Client: A valine on one strand of my target sits surrounded by binder residues. The target is the Ig-like C2-type domain of human CD166 antigen, and the binder is a nanobody.

Target: PQIKMTKKTDPSGLSKTIICHVEGFPKPAIQWTITGSGSVINQTEESPYINGRYYSKIIISPEENVTLTCTAENQLERTVNSLNVS

Starting nanobody: DVQLVESGGGLVQPGGSLRLSCAASGRTSSLKTMGWFRQAPGKEREFIGAINLKSGDTFYALSEKGRFTISRDNSKNTLYLQMNSLRPEDTAVYYCAASESDLEIQSKYWDYWGQGTLVTVSS

Modelled complex:
Amino acid sequence: PQIKMTKKTDPSGLSKTIICHVEGFPKPAIQWTITGSGSVINQTEESPYINGRYYSKIIISPEENVTLTCTAENQLERTVNSLNVS
Amino acid sequence: DVQLVESGGGLVQPGGSLRLSCAASGRTSSLKTMGWFRQAPGKEREFIGAINLKSGDTFYALSEKGRFTISRDNSKNTLYLQMNSLRPEDTAVYYCAASESDLEIQSKYWDYWGQGTLVTVSS
Repeated sequence: PQIKMTKKTDPSGLSKTIICHVEGFPKPAIQWTITGSGSVINQTEESPYINGRYYSKIIISPEENVTLTCTAENQLERTVNSLNVS
Repeated sequence: DVQLVESGGGLVQPGGSLRLSCAASGRTSSLKTMGWFRQAPGKEREFIGAINLKSGDTFYALSEKGRFTISRDNSKNTLYLQMNSLRPEDTAVYYCAASESDLEIQSKYWDYWGQGTLVTVSS
């Protein structure tokens, strides 16, 4: 699968929205892993899978440098991308 | 394998405090992360917080920040959840979980689970 990650500081300035955009067939599963300290809103949000694409969204409030890793995996292949947030 | 046993649940009044314990046994050397989830009736299991067993880094659900604290004893076989300023909406079954990977907030990616301990917050 192909992965593209984007990040955006929310209007409050306290949290950041990280989106992992994934393209692949069959539908890849998206898994988030986190290192560092901070807080997260409890649930991730996924878009519908349309034309081989969808995304997963996570919202965090880092207390120090946090590394977010997005893994996209189906039966054929596995792709990993990471993003630092502070 | 790994067994997790929670204890410390019970009935507590709003505004009260409670400390949960989770004893880990078995092949614990492979674990990277331990944490707490909870499940209220009719809801999905929700992430509360977790600790990286090597670095000590902690990550919490934003809604619980400041009220709940995760710690472990020096033996590293027992995980604690200190819950303060409890509210009726904190009523749930609380689960200890452990993983061989770095922290994940989705419950489906955690490898080991306890059987749960009930916390009821009510007058």

How do they meet?

Consultant: That valine is target Val40. Binder Thr58, Tyr60 and Leu62 pair backbones with its strand, while CDR3 lies along target Ile30 to Thr35. Numbering is sequential along each chain, with no antibody scheme. Every structure and outcome here is computed, and none is an experimental measurement.

Client: Is the binder with Asp57Glu and Asp102Asn predicted to bind more strongly or more weakly?

Consultant: Neither; predicted binding stays about the same. In CDR2, Asp57 sits near the like charge of target Glu64, while Glu57 hydrogen-bonds to the backbone of target Gly36. In CDR3, Asn102 rests on target Thr35 as the aspartate does. The start remains the running best.

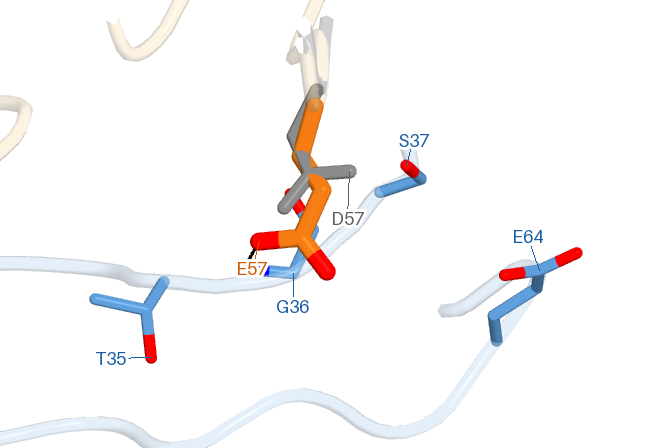
Asp57Glu is shown near target Gly36 and Glu64, with the old side chain gray, the new one orange and target residues blue. In every panel, a dashed line is a polar contact in that particular model; some don't hold up in repeat predictions, and the text doesn't count them.

Client: Suppose someone swaps in Asp57Ser and Phe59Ile. Is that an upgrade?

Consultant: Yes, a predicted upgrade, and both carry forward. Ser57 replaces the like-charge pairing with a hydrogen bond to target Glu64. Ile59 still meets target Ile34 and Val40 but no longer reaches Ile60 or Val66. Charge relief may explain the gain, though neither substitution is isolated.

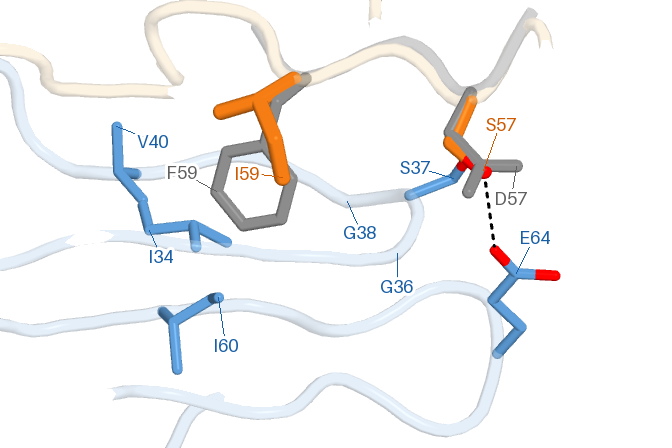
Phe59Ile and Asp57Ser appear with target Ile34, Val40 and Glu64.

Client: Do Leu103Phe and Tyr109Arg weaken or strengthen the grip?

Consultant: They weaken the predicted grip greatly. In the running best, Leu103 lies against target Ile34 and pairs backbones with it, and Tyr109 leans on target Gln31. The variant cannot be placed reliably, so no new contacts explain the loss.

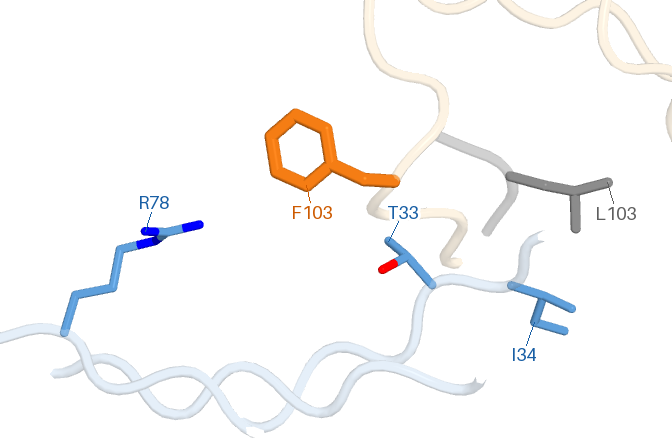
Leu103Phe is overlaid on the earlier design's pose beside target Thr33, Ile34 and Arg78.

Client: Would Gln106Trp with Tyr109His make the binder better?

Consultant: Probably not; it looks far worse in the predictions. Gln106 only grazes the target around Trp32 and Thr44. Tryptophan might crowd that spot, or histidine might suit target Gln31 poorly, but the binding geometry is too uncertain to tell.

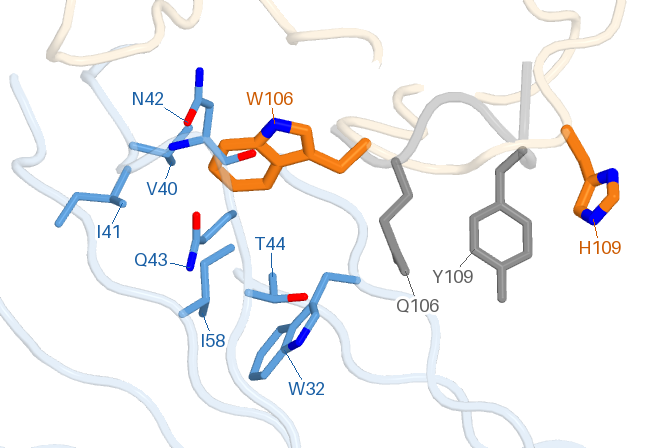
Gln106Trp and Tyr109His are overlaid on the earlier design's pose with target Trp32, Val40 and Thr44.

Client: Ser57Gln plus Tyr109Leu: good idea or bad idea?

Consultant: Bad idea; predicted binding drops sharply. The design replaces the small serine beside target Gly36 and Glu64 and the ring against target Gln31. No trustworthy arrangement emerges, and either substitution could be responsible.

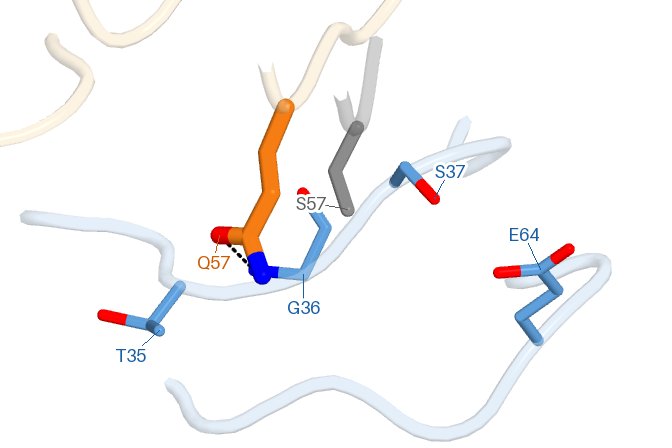
Ser57Gln is shown among target Gly36, Ser37 and Glu64.

Client: True or false: Ile59Phe with Glu104Gln would boost affinity.

Consultant: True, predicted affinity rises greatly, making this the running best. Phe59 again reaches target Ile60 and Val66. Glu104 bonds to the backbone of target Trp32, whereas Gln104 hydrogen-bonds to target Gln31 and rests on Thr33. Binder Gln106 also gains hydrogen bonds to the backbone of target Ile30 and Trp32. CDR3 may be better seated, but the credit belongs to the pair.

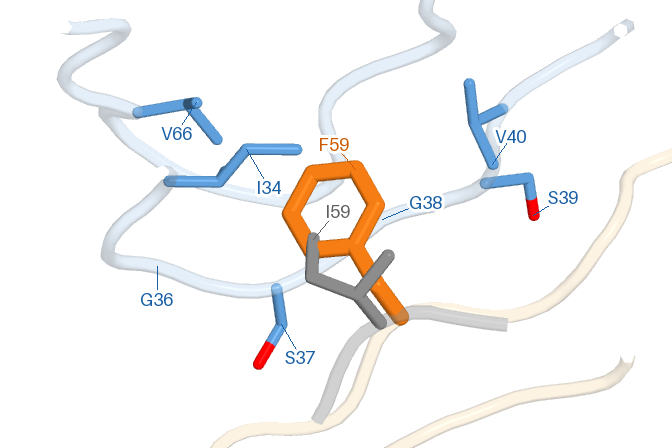
Ile59Phe appears with target Ile34, Val40 and Val66.

Client: Is Phe59Tyr predicted to strengthen or weaken binding?

Consultant: Predicted to weaken it severely. Tyrosine bonds to the backbone of target Gly36 but loses target Val40, Ile60 and Val66, and binder Tyr60 takes on new backbone partners. The hydroxyl probably suits this greasy patch badly and shifts the strand pairing.

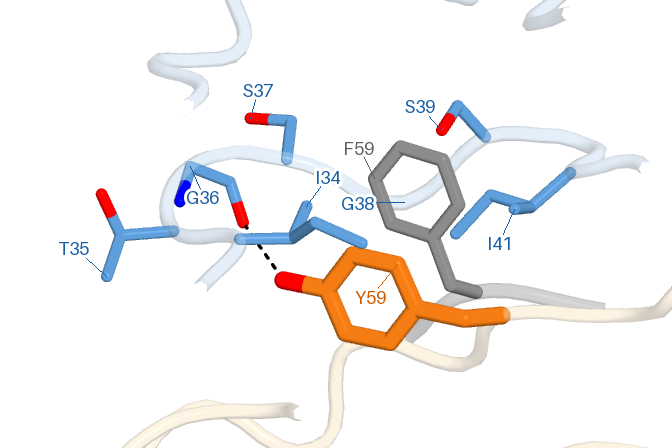
Phe59Tyr is shown with target Ile34, Gly36 and Ile41.

Client: Suppose Thr58Glu and Leu103Trp go in. An upgrade?

Consultant: No, a large predicted downgrade. Both positions keep their backbone bonds, 58 to target Ser37 and Gly38, and 103 to target Ile34. Binder Gln106 and Tyr109 lose packing against target Thr44 and Ile30, respectively. Tryptophan's bulk may unsettle CDR3, though the added charge could also matter.

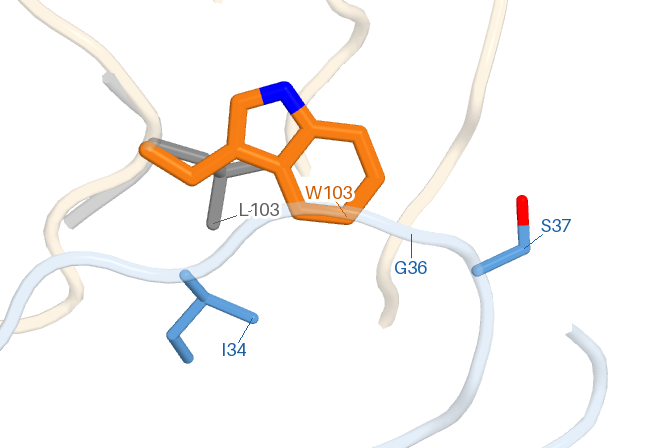
Leu103Trp appears beside target Ile34, Gly36 and Ser37.

Client: Do Thr58His and Gln106Met loosen or tighten the grip?

Consultant: They are predicted to loosen it. His58 keeps threonine's backbone bonds and adds a hydrogen bond to target Glu63. Met106, however, cannot reproduce glutamine's bonds to the backbone of target Ile30 and Trp32, a loss that plausibly outweighs the addition.

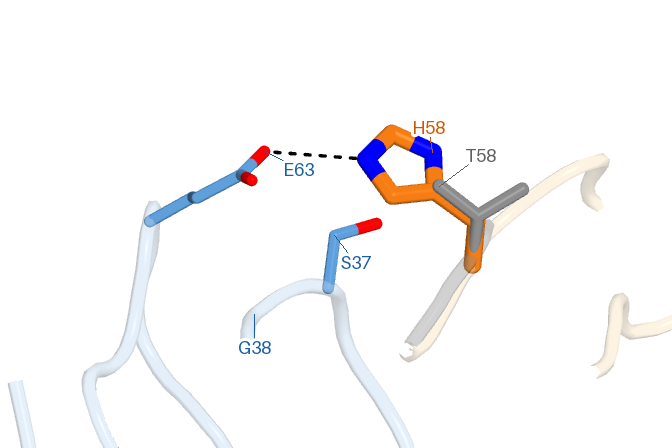
Thr58His is shown with target Ser37, Gly38 and Glu63.

Client: Would Leu103Ser make the binder better?

Consultant: Probably not; computed binding looks far worse. Serine keeps both the backbone bond and contact with target Ile34, but binder Gln104 and Gln106 slip off target Thr33 and Thr44. Leucine's larger nonpolar side chain may help hold the loop in place.

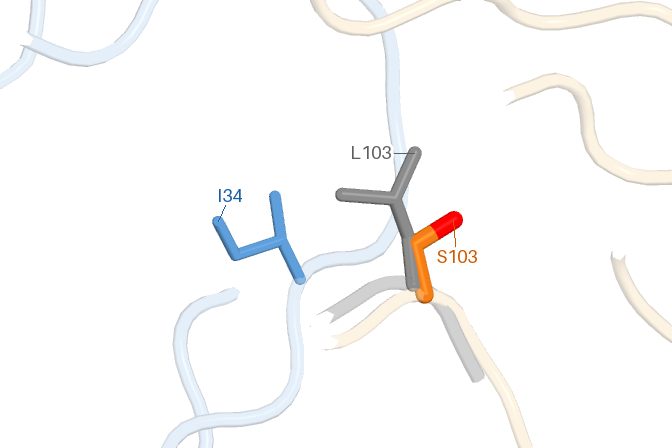
Leu103Ser appears next to target Ile34.

Client: Phe59Asn: good idea or bad idea?

Consultant: Bad idea; modelled binding falls steeply. Asparagine bonds to the backbone of target Gly36 and Gly38 but gives up target Ile34, Val40, Ile60 and Val66. As with tyrosine, polar bonds seem a poor trade for hydrophobic contact here.

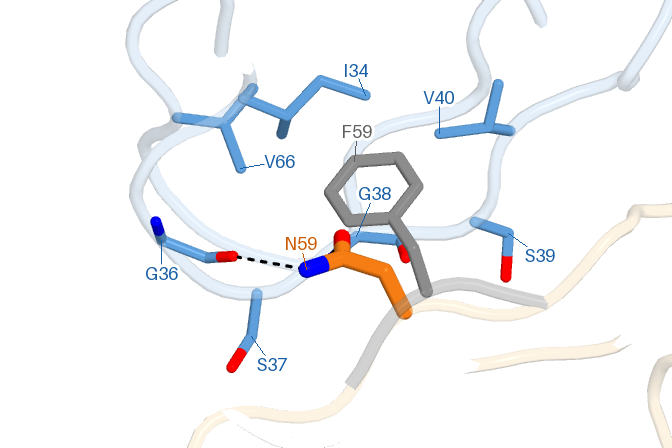
Phe59Asn is shown with target Gly36, Gly38 and Val40.

Client: True or false: Ser57Tyr with Tyr109Leu would boost affinity.

Consultant: False; predicted affinity goes far down. Tyr57 touches target Gly36 just as serine does. Leu109 still meets target Gln31 but loses tyrosine's packing against target Ile30 and its hydrogen bond to that backbone. Binder Gln104 also loses its bond to target Gln31. Those losses may matter, though bulk at 57 remains a suspect.

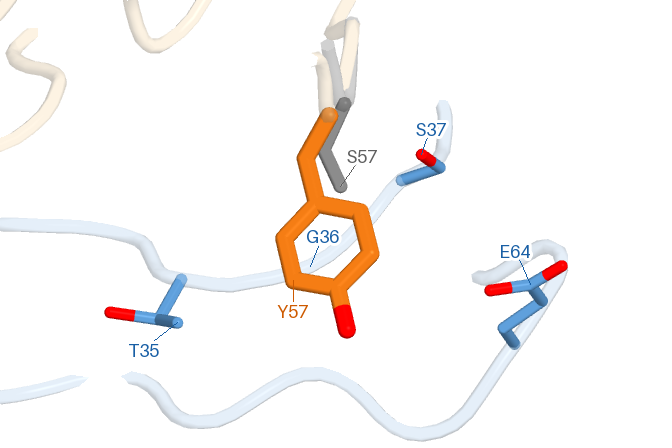
Ser57Tyr appears among target Gly36, Ser37 and Glu64.

Client: Is Phe59Leu predicted to strengthen or weaken binding?

Consultant: Predicted to strengthen it, and this becomes the running best. Leucine keeps target Gly38 and Val40 while giving up the ring's wider reach, so the contacts alone do not explain the gain. A compact nonpolar side chain may simply fit more comfortably.

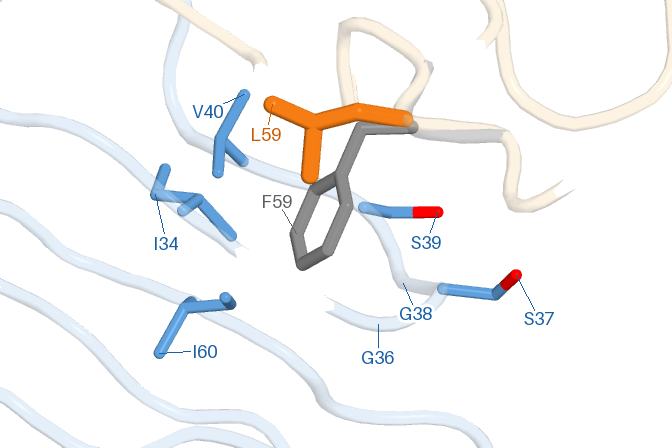
Phe59Leu is shown with target Ile34, Gly38 and Val40.

Client: Suppose someone swaps in Gln104Leu. Is that an upgrade?

Consultant: No, a large predicted downgrade. Leucine lies against target Gln31 and Thr33 but cannot make glutamine's hydrogen bond to Gln31. This lone substitution suggests that the spot needs a polar partner.

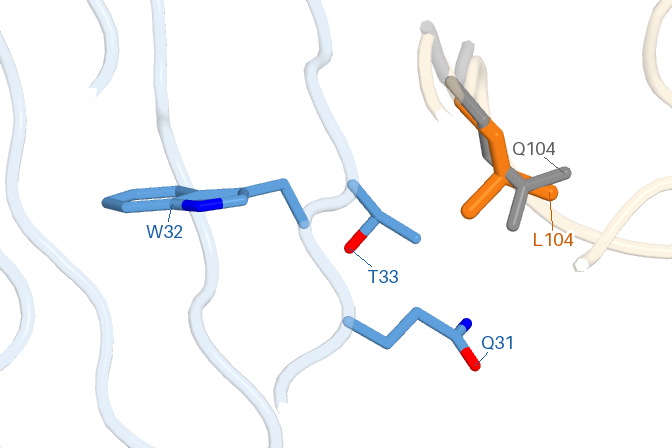
Gln104Leu appears beside target Gln31, Trp32 and Thr33.

Client: Does Leu103Ile weaken or strengthen the grip?

Consultant: Neither; the expected grip is essentially unchanged. Isoleucine keeps the backbone bond to target Ile34 but loses the packing there. Gains elsewhere, including a bond from binder Ser57 to target Glu64, may compensate. The running best keeps Leu103.

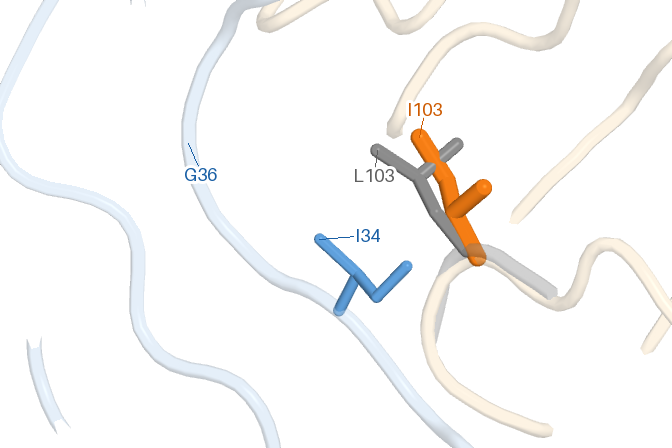
Leu103Ile is shown with target Ile34 and Gly36.

Client: Would Ser57Ile make the binder better?

Consultant: Probably not; it is predicted to be far worse. Isoleucine touches target Ser37 as well as Gly36, but neighbouring binder Thr58 loses its backbone bonds to target Ser37 and Gly38. The branched side chain may pry the chains apart.

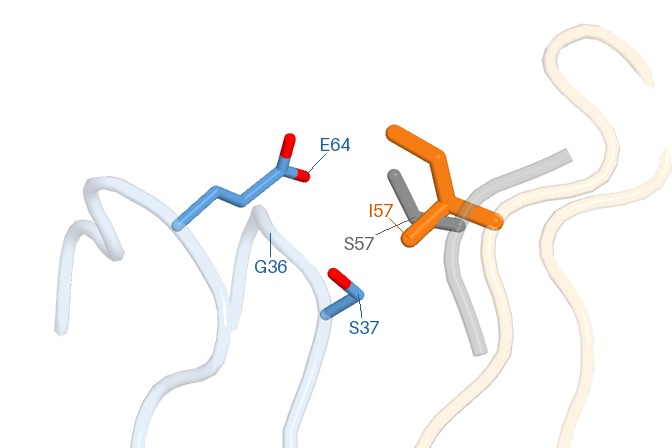
Ser57Ile appears with target Gly36, Ser37 and Glu64.

Client: Which design is best overall?

Consultant: The one carrying Asp57Ser, Phe59Leu and Glu104Gln. It is predicted to bind far better than the start, and its interface is modelled with confidence.

Final nanobody: DVQLVESGGGLVQPGGSLRLSCAASGRTSSLKTMGWFRQAPGKEREFIGAINLKSGSTLYALSEKGRFTISRDNSKNTLYLQMNSLRPEDTAVYYCAASESDLQIQSKYWDYWGQGTLVTVSS

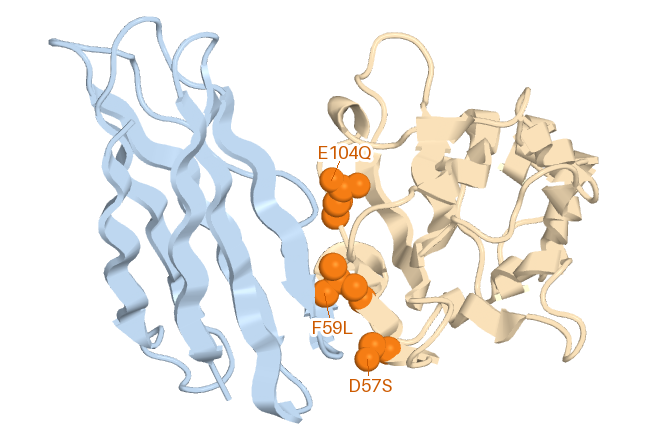
The whole final complex is shown with the target pale blue, the binder pale orange and side chains that differ from the start as orange spheres.

Client: What does this target want from a binder?

Consultant: The predictions favor preserving backbone pairing in two places: binder Thr58, Tyr60 and Leu62 along target Gly38 to Val40, and binder Leu103 against target Ile34.

In CDR2, they favor a small, neutral serine at 57 and a nonpolar side chain at 59, where leucine beats phenylalanine. In CDR3, they favor leucine or isoleucine at 103, glutamine at 104 to bond with target Gln31, and Gln106 and Tyr109 to bond with the target backbone. Support for those last two is less direct, because they change only in paired substitutions.

The predictions argue against isoleucine at 57, polar groups at 59, serine at 103 and leucine at 104, and more tentatively against aromatic bulk at 103. An extra contact seems to help little when it costs the strand pairing or the hydrophobic fit around target Val40.